Shaping a nanobody against a Kiloniella head-tail adaptor protein

The starting design is a 123-residue nanobody that lays its three binding loops, the CDRs, across strands and neighbouring loops of a head-tail adaptor protein from Kiloniella. All structures and binding outcomes here are predicted, and none has been measured.

Target sequence: MNKGRLRERISLQELSLVSDGGGGQTETWGEVAKVWANVKPLSGREQITADKEASTTLYRIKIRSRGISSSWRVVWGSKILNIREILEGDSSERYLFFNAELGAAT

Starting nanobody: QVQLQESGGGLVQAGGSLRLSCTASGRLFSNNIVGWFRQAPGKEREFVATVIWGSDKTDYADSVKGRFTISRDNAKNTVYLQMNSLKPEDTAVYYCAARQPLRRPRPVYYDYWGQGTQVTVSS

Predicted starting complex, target first:
């Protein structure tokens, strides 16, 4: 099993808001970086423990250590994942783990 | 589920200042967008200011730029609106609202709304 290897390509993206001047808003997502990652869907028990309120699929994501913000998102192929919880952010670690939730279809 | 409660409204003379607070019960995620809207009698609700909950990125309506400042205190689950140089035209019920970012471009809808707080600016 290739657990722990960083074989998936993901885009880390940061949210910005742009007012249209008339009371409406648009939002843009700027790419901060493309990184290699391990992306694993959480099991049913793991997902319940991580997210008590009903939600879509949670993924555990592993990347090489870097600064990230929980306000960013991940784009992985056709999937958009909202970053939820940053787990192992110890600066002495070579890797960073975080949970991201698959975005709602609507 | 998130519930929002505004406070800090009141009567103030033109040129004065007020600070509104919006406290959330429940969890706001770092990518949530939280903001203030207002509605004067006989008018449609209008955007005032927003902030991204987990960052310092903000946005303001043109009519309030330079006079109003939105800020947040994540530890207190609270968003503030500092309103300076108030004008009679700022008289309205002010609402706090929160939403998730859009997955794709669509009209913006806010998922959670407070009950509102009245701000009255007298001449």
């Amino acid at each position: 099993m290739n657990k722990g290897r960083l074989r998936e390509r993901i885009s880390l993206q940061e949210l910005s808001l742009v007012s249209d001047g008339g009371g409406g808003q648009t939002e843009t997502w700027g790419e901060v970086a493309k990184v290699w990652a391990n992306v694993k869907p959480l099991s049913g028990r793991e997902q319940i423990t991580a997210d008590k309120e009903a939600s879509t699929t949670l993924y555990r994501i592993k990347i090489r250590s870097r600064g990230i913000s929980s306000s960013w998102r991940v784009v992985w192929g056709s999937k958009i994942l909202n970053i939820r919880e940053i787990l192992e952010g110890d600066s002495s670690e070579r890797y960073l783990f975080f949970n991201a939730e698959l975005g709602a279809a609507t | 589920q998130v519930q929002l409660q505004e406070s800090g409204g009141g009567l103030v003379q033109a040129g004065g200042s007020l600070r509104l607070s919006c406290t959330a019960s429940g969890r706001l995620f770092s990518n949530n967008i939280v903001g203030w809207f207002r509605q004067a009698p006989g008018k449609e609700r209008e955007f005032v200011a927003t902030v991204i909950w987990g960052s310092d990125k903000t946005d303001y309506a043109d009519s309030v730029k330079g006079r109003f400042t939105i800020s947040r205190d994540n530890a207190k689950n609270t968003v503030y609106l500092q309103m300076n140089s108030l004008k009679p035209e700022d008289t309205a019920v002010y609402y706090c609202a929160a939403r998730q970012p859009l997955r794709r471009p669509r009209p913006v809808y806010y998922d959670y709304w407070g009950q509102g707080t009245q701000v009255t600016v007298s001449s």

Numbering runs sequentially along each chain, with no antibody scheme. The binder's Ile33 and Ile52 rest on target Leu15 and Leu17, its Pro101 meets target Leu15 and Trp29, and its Lys57 and Arg99 form salt bridges with target Glu14 and Glu27. Each step makes substitutions in the parent, the best design so far. Below, target residues are marked as such, and the rest are the binder's.

Step 1. Is predicted binding preserved, improved or reduced following D59Y + R103N?

Result: Improved, and this becomes the parent. In CDR2, Asp59 hydrogen-bonded to the backbone of target Ser19; Tyr59 bonds to the backbone of target Leu17 and packs against that residue. In CDR3, position 103 leaves target Gly103 and Ala104 for Ile80. Thr50, Ile52 and Leu102 lose some packing. An aromatic ring plausibly suits the exposed leucine, though either substitution could be responsible.

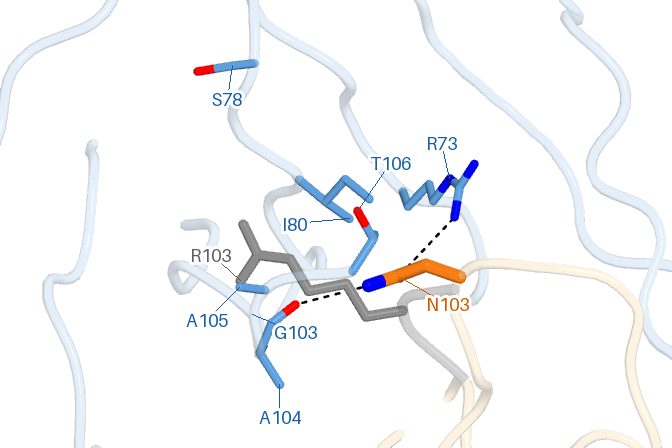
R103N near target Ile80, Gly103 and Ala104, with the old side chain gray, the new one orange and target residues blue. Here and below, any dashes link polar atoms that lie close in one sampled model; the discussion ignores those that don't recur across predictions.

Step 2. Does K57Y + R99Y undermine the parent's predicted binding?

Result: Yes, severely. The variant cannot be placed reliably on the target. Lys57 in CDR2 paired with target Glu14 and hydrogen-bonded to target Leu15 and Ser16, while Arg99 in CDR3 paired with target Glu27. Neutral tyrosines cannot form those salt bridges, which is a likely cause.

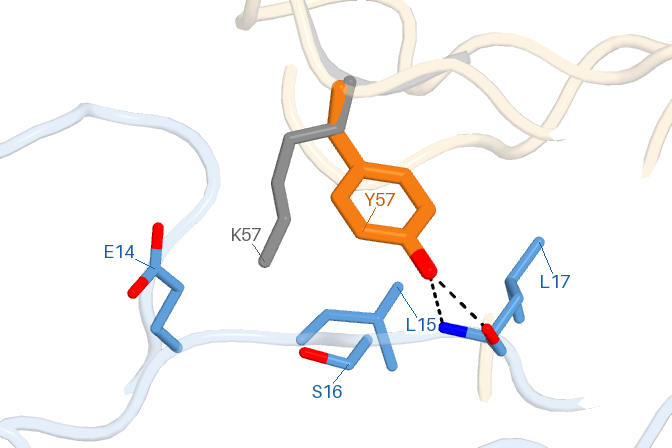
K57Y beside target Glu14, Leu15 and Ser16.

Step 3. Is the S30R + I33M variant expected to outperform the parent at binding?

Result: No, it falls far short, with no dependable binding geometry. In CDR1, Ser30 hydrogen-bonded to target Ser70, and Ile33 lay on target Leu15 and Leu17. Arginine is much larger than serine and methionine more flexible than isoleucine, so either might spoil the fit.

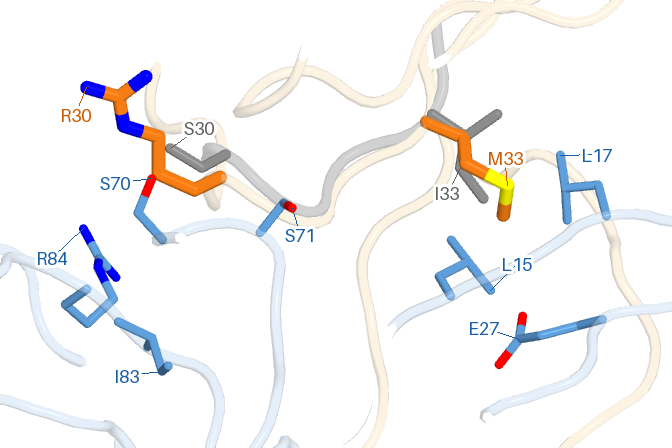
S30R + I33M with target Ser70, Ser71, Leu15 and Leu17.

Step 4. Is binding modelled as tighter or looser after L102R?

Result: Tighter, so Arg102 is carried forward. This CDR3 position makes the same backbone hydrogen bond to target Glu27 before and after, leaving the gain unexplained by contacts. A positive charge near the glutamate may help, but no new salt bridge appears.

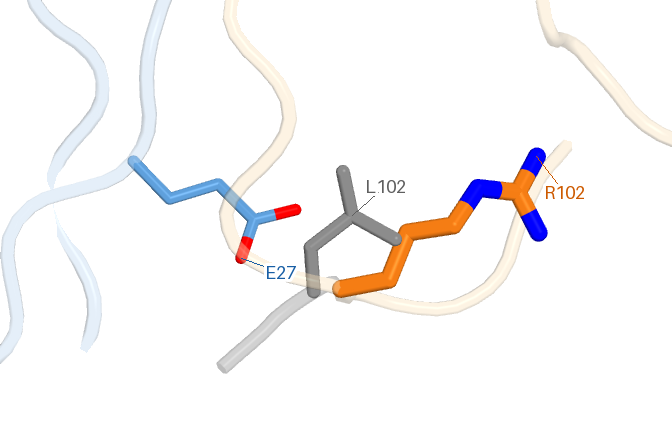
L102R next to target Glu27.

Step 5. Which direction does computed binding move with Y59D?

Result: Sharply downward. Tyr59 packed on target Ser16 and Leu17 and bonded to the latter's backbone; aspartate returns to the backbone of target Ser19. New contacts from Phe47 and Tyr110 do not compensate. This lone reversal shows that tyrosine matters, probably because it covers a hydrophobic side chain while also making a hydrogen bond.

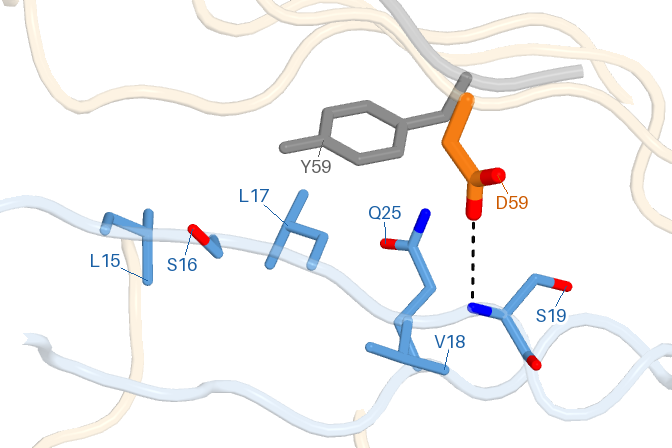
Y59D among target Ser16, Leu17 and Ser19.

Step 6. Does I33F preserve, improve or reduce predicted binding?

Result: It reduces it greatly. Phe33 still lies on target Leu15 and Leu17, but Thr50 loses its hydrogen bond to target Gln25, and Val108 moves against target Gln25 and Thr26. The larger ring seems to shift the surrounding interface, so hydrophobic character alone is not enough.

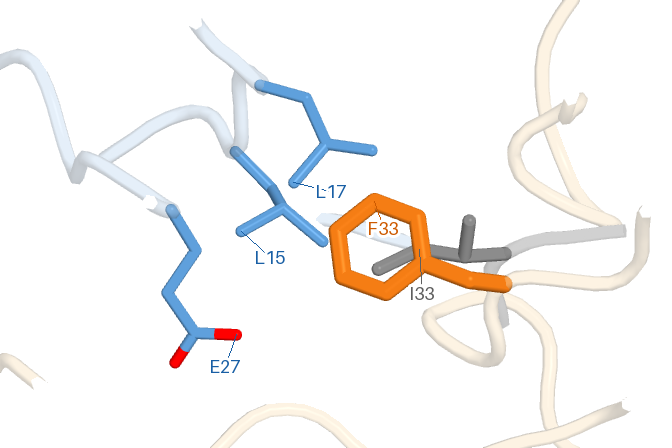
I33F against target Leu15 and Leu17.

Step 7. In the model, does I52A + K57H undermine what the parent does well?

Result: Yes, badly, and no convincing complex emerges. Alanine gives up most of the CDR2 side chain that touched target Leu15. Histidine, shorter than lysine and mostly uncharged, is a poor partner for target Glu14. Either loss could account for the drop.

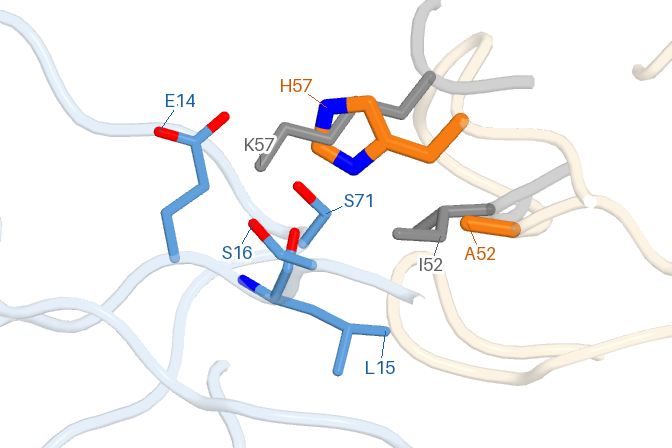
I52A + K57H near target Glu14, Leu15 and Ser16.

Step 8. Does the S30G + T50V variant outperform the parent in predicted binding?

Result: Yes, and it is the new parent. Ser30 and CDR2's Thr50 give up hydrogen bonds to target Ser70 and Gln25 respectively, and their replacements only graze the target. Meanwhile the Gly54 backbone gains a hydrogen bond to target Ser69. Glycine may let the loops settle differently, and valine may suit nearby target Leu17, but their contributions cannot be separated.

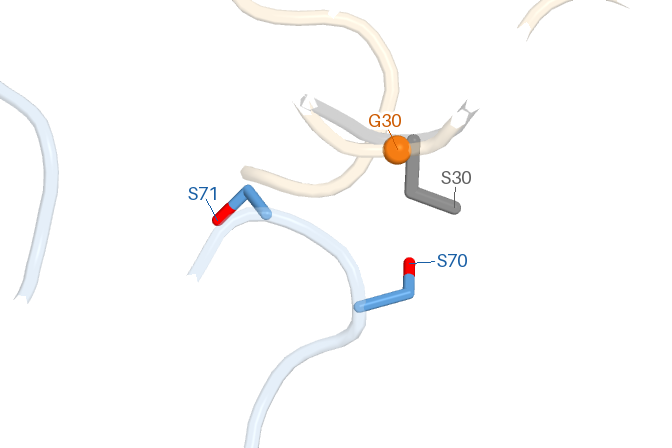
S30G beside target Ser70 and Ser71.

Step 9. Should we expect tighter or looser binding after I52H?

Result: Much looser. His52 packs on target Leu15 as isoleucine did, and Pro101 now reaches that leucine too, so the contacts offer no clear explanation. A flat, polar ring is presumably a poorer match for leucine than a branched hydrocarbon.

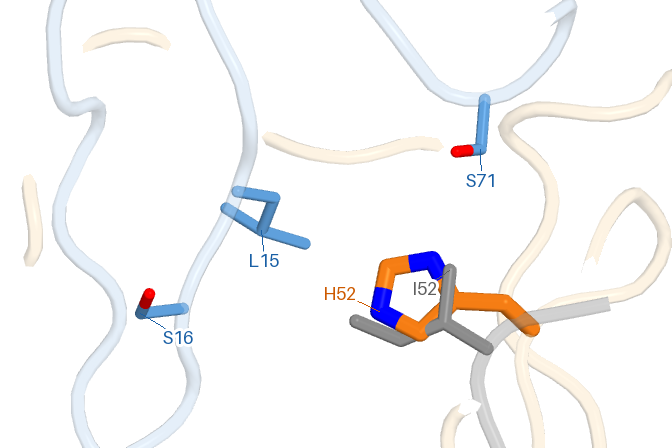
I52H against target Leu15.

Step 10. Which way does predicted binding move with G30S + N103R?

Result: Downward. Ser30 recovers its hydrogen bond to target Ser70, but the bond from Gly54 to target Ser69 disappears. Asn103 was resting on target Thr106, whereas arginine only brushes target Ile80, Ala104 and Ala105. Restoring a hydrogen bond need not bring a net gain.

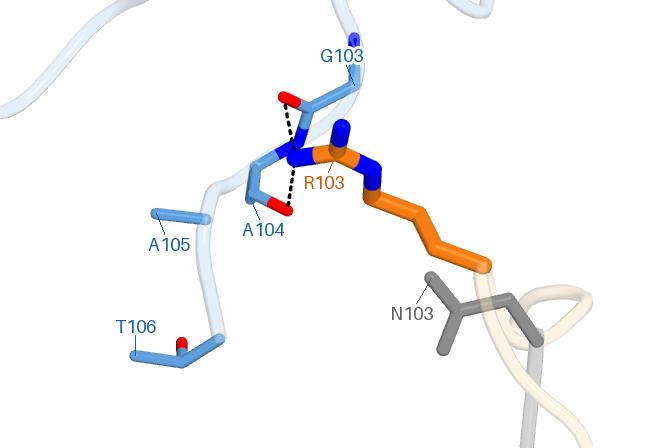
N103R near target Ala104, Ala105 and Thr106.

Step 11. Is computed binding preserved, improved or reduced following G30R + R102L?

Result: Greatly reduced. Arg30 bonds to target Ser70, Leu102 adds packing on target Glu27, and Arg27 gains a salt bridge to target Asp51. Yet Gly54 again loses target Ser69. Crowding at position 30 may combine with giving up the arginine favored in step 4.

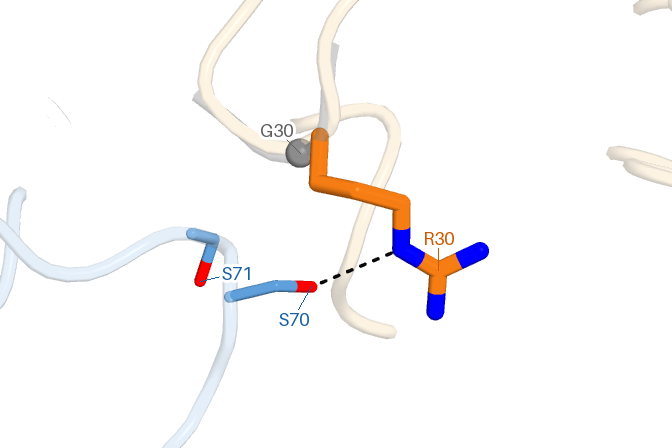
G30R beside target Ser70 and Ser71.

Step 12. Does P101I undermine the parent's modelled hold on the target?

Result: Yes. Pro101 in CDR3 sat against target Trp29. Isoleucine keeps that contact and also reaches target Leu15 and Glu27, but Arg102 loses its backbone hydrogen bond to that glutamate. Proline's rigid ring may hold the loop in a useful shape.

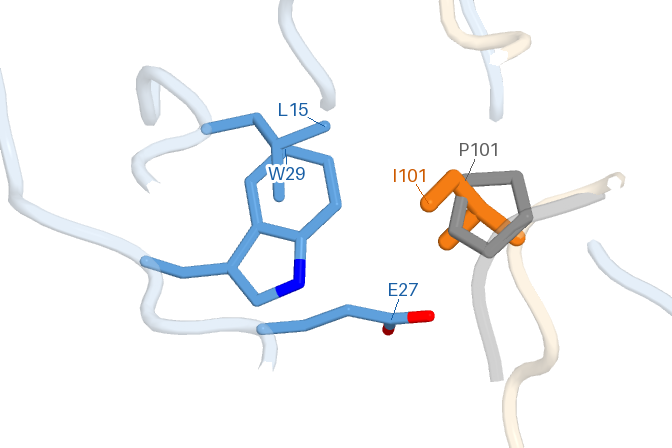
P101I among target Leu15, Glu27 and Trp29.

Step 13. Is the V50H + R99K variant predicted to bind better than the parent?

Result: No, far worse. Lys99 keeps the salt bridge to target Glu27, and His50 packs on target Leu17, which valine hardly reached. Despite new bonds elsewhere, Lys57 loses its hydrogen bonds to target Leu15 and Ser16, and framework Phe47 leaves target Gln25. The bulkier histidine may displace the binder, although Lys99 could share responsibility.

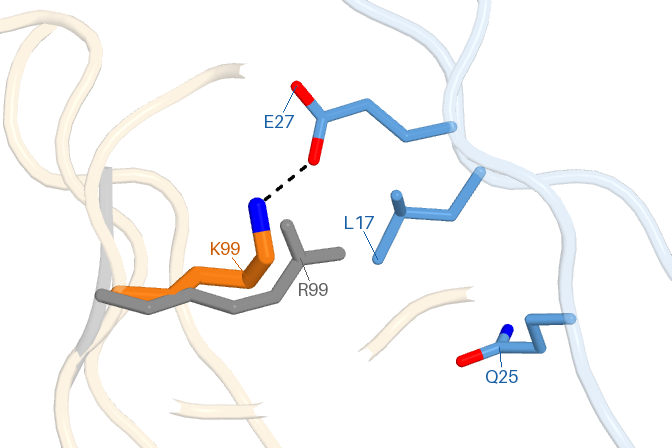
R99K with target Glu27, Gln25 and Leu17.

Step 14. Is binding computed to be tighter or looser after G30K?

Result: Far looser, and the model finds no trustworthy arrangement. Gly30 lay just at the edge of contact with target Ser70 and Ser71. A long, charged side chain appears hard to accommodate there, consistent with both Arg30 variants.

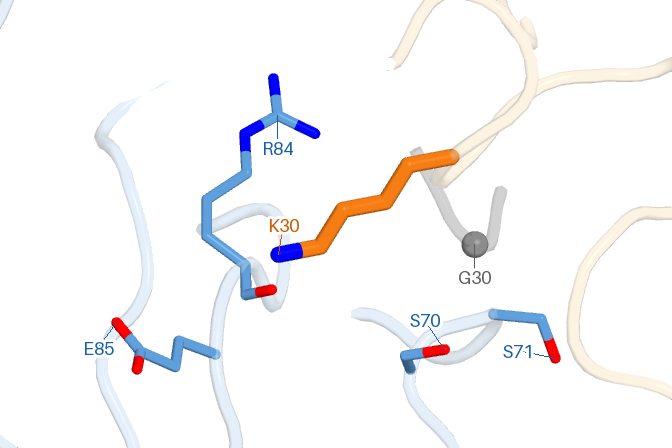
G30K laid onto the parent's pose, near target Ser70, Ser71 and Arg84.

Step 15. In which direction does S55G + Y59D move predicted binding?

Result: Downward. Position 55 in CDR2 only skims target Ser71 as either residue. Asp59 trades tyrosine's packing and hydrogen bond at target Leu17 for contacts with target Gln25. Given step 5, losing the tyrosine is the likelier cause.

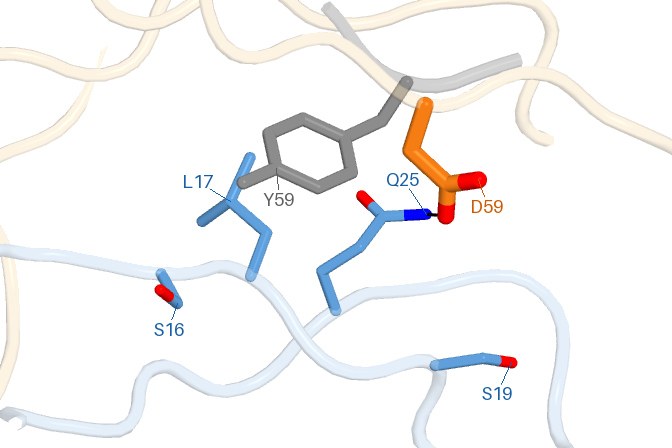
Y59D with target Leu17 and Gln25.

Step 16. Does G30D + S55A preserve, improve or reduce expected binding?

Result: It reduces it drastically, leaving the binder's placement uncertain. Gly30 and Ser55 both lay lightly against target Ser71, so neither had a strong contact to lose. Aspartate may fit position 30 as poorly as the other charged residues, but Ala55 cannot be excluded.

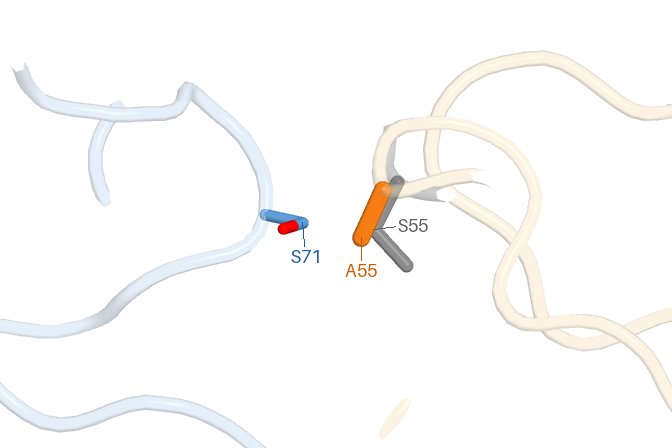
S55A beside target Ser71.

Step 17. Does P101L undermine the parent's predicted binding?

Result: Yes, heavily. Leucine keeps proline's contact with target Trp29 and adds one with target Asn82. As with isoleucine, wider contact brings no benefit, which again suggests that proline's small size or backbone constraint matters.

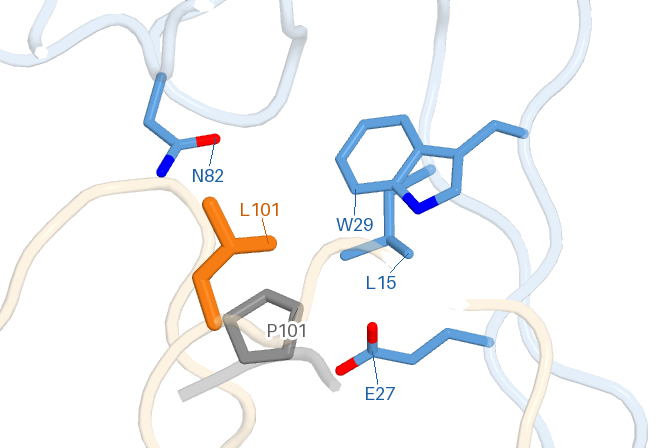
P101L near target Trp29 and Asn82.

The best design overall comes from step 8 and carries S30G + T50V + D59Y + L102R + R103N. Its modelled interface is confident, and it is predicted to bind far better than the start.

Final nanobody: QVQLQESGGGLVQAGGSLRLSCTASGRLFGNNIVGWFRQAPGKEREFVAVVIWGSDKTYYADSVKGRFTISRDNAKNTVYLQMNSLKPEDTAVYYCAARQPRNRPRPVYYDYWGQGTQVTVSS

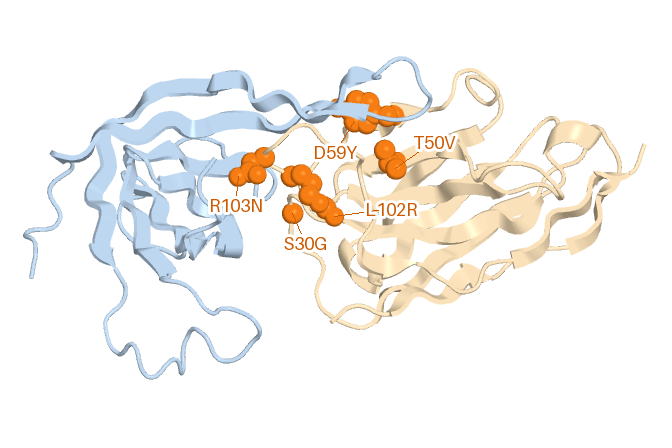
The final complex, with the target pale blue, the binder pale orange and side chains that differ from the start as orange spheres.

The predictions favor a binder that covers target Leu15 and Leu17 with branched isoleucines at 33 and 52 and a tyrosine at 59 that also bonds to the target backbone. Around that hydrophobic patch, they favor Lys57 opposite target Glu14 and Arg99 opposite target Glu27, though neither was changed alone. In CDR3, proline at 101 suits target Trp29, and arginine is preferred to leucine at 102. Gly30, Val50 and Asn103 belong to the best combination, without individual proof of their worth.

The predictions argue against charged side chains at 30, phenylalanine at 33, histidine at 52, aspartate at 59, and leucine or isoleucine at 101. This target appears to reward close shape matching and well-placed charges more than added bulk.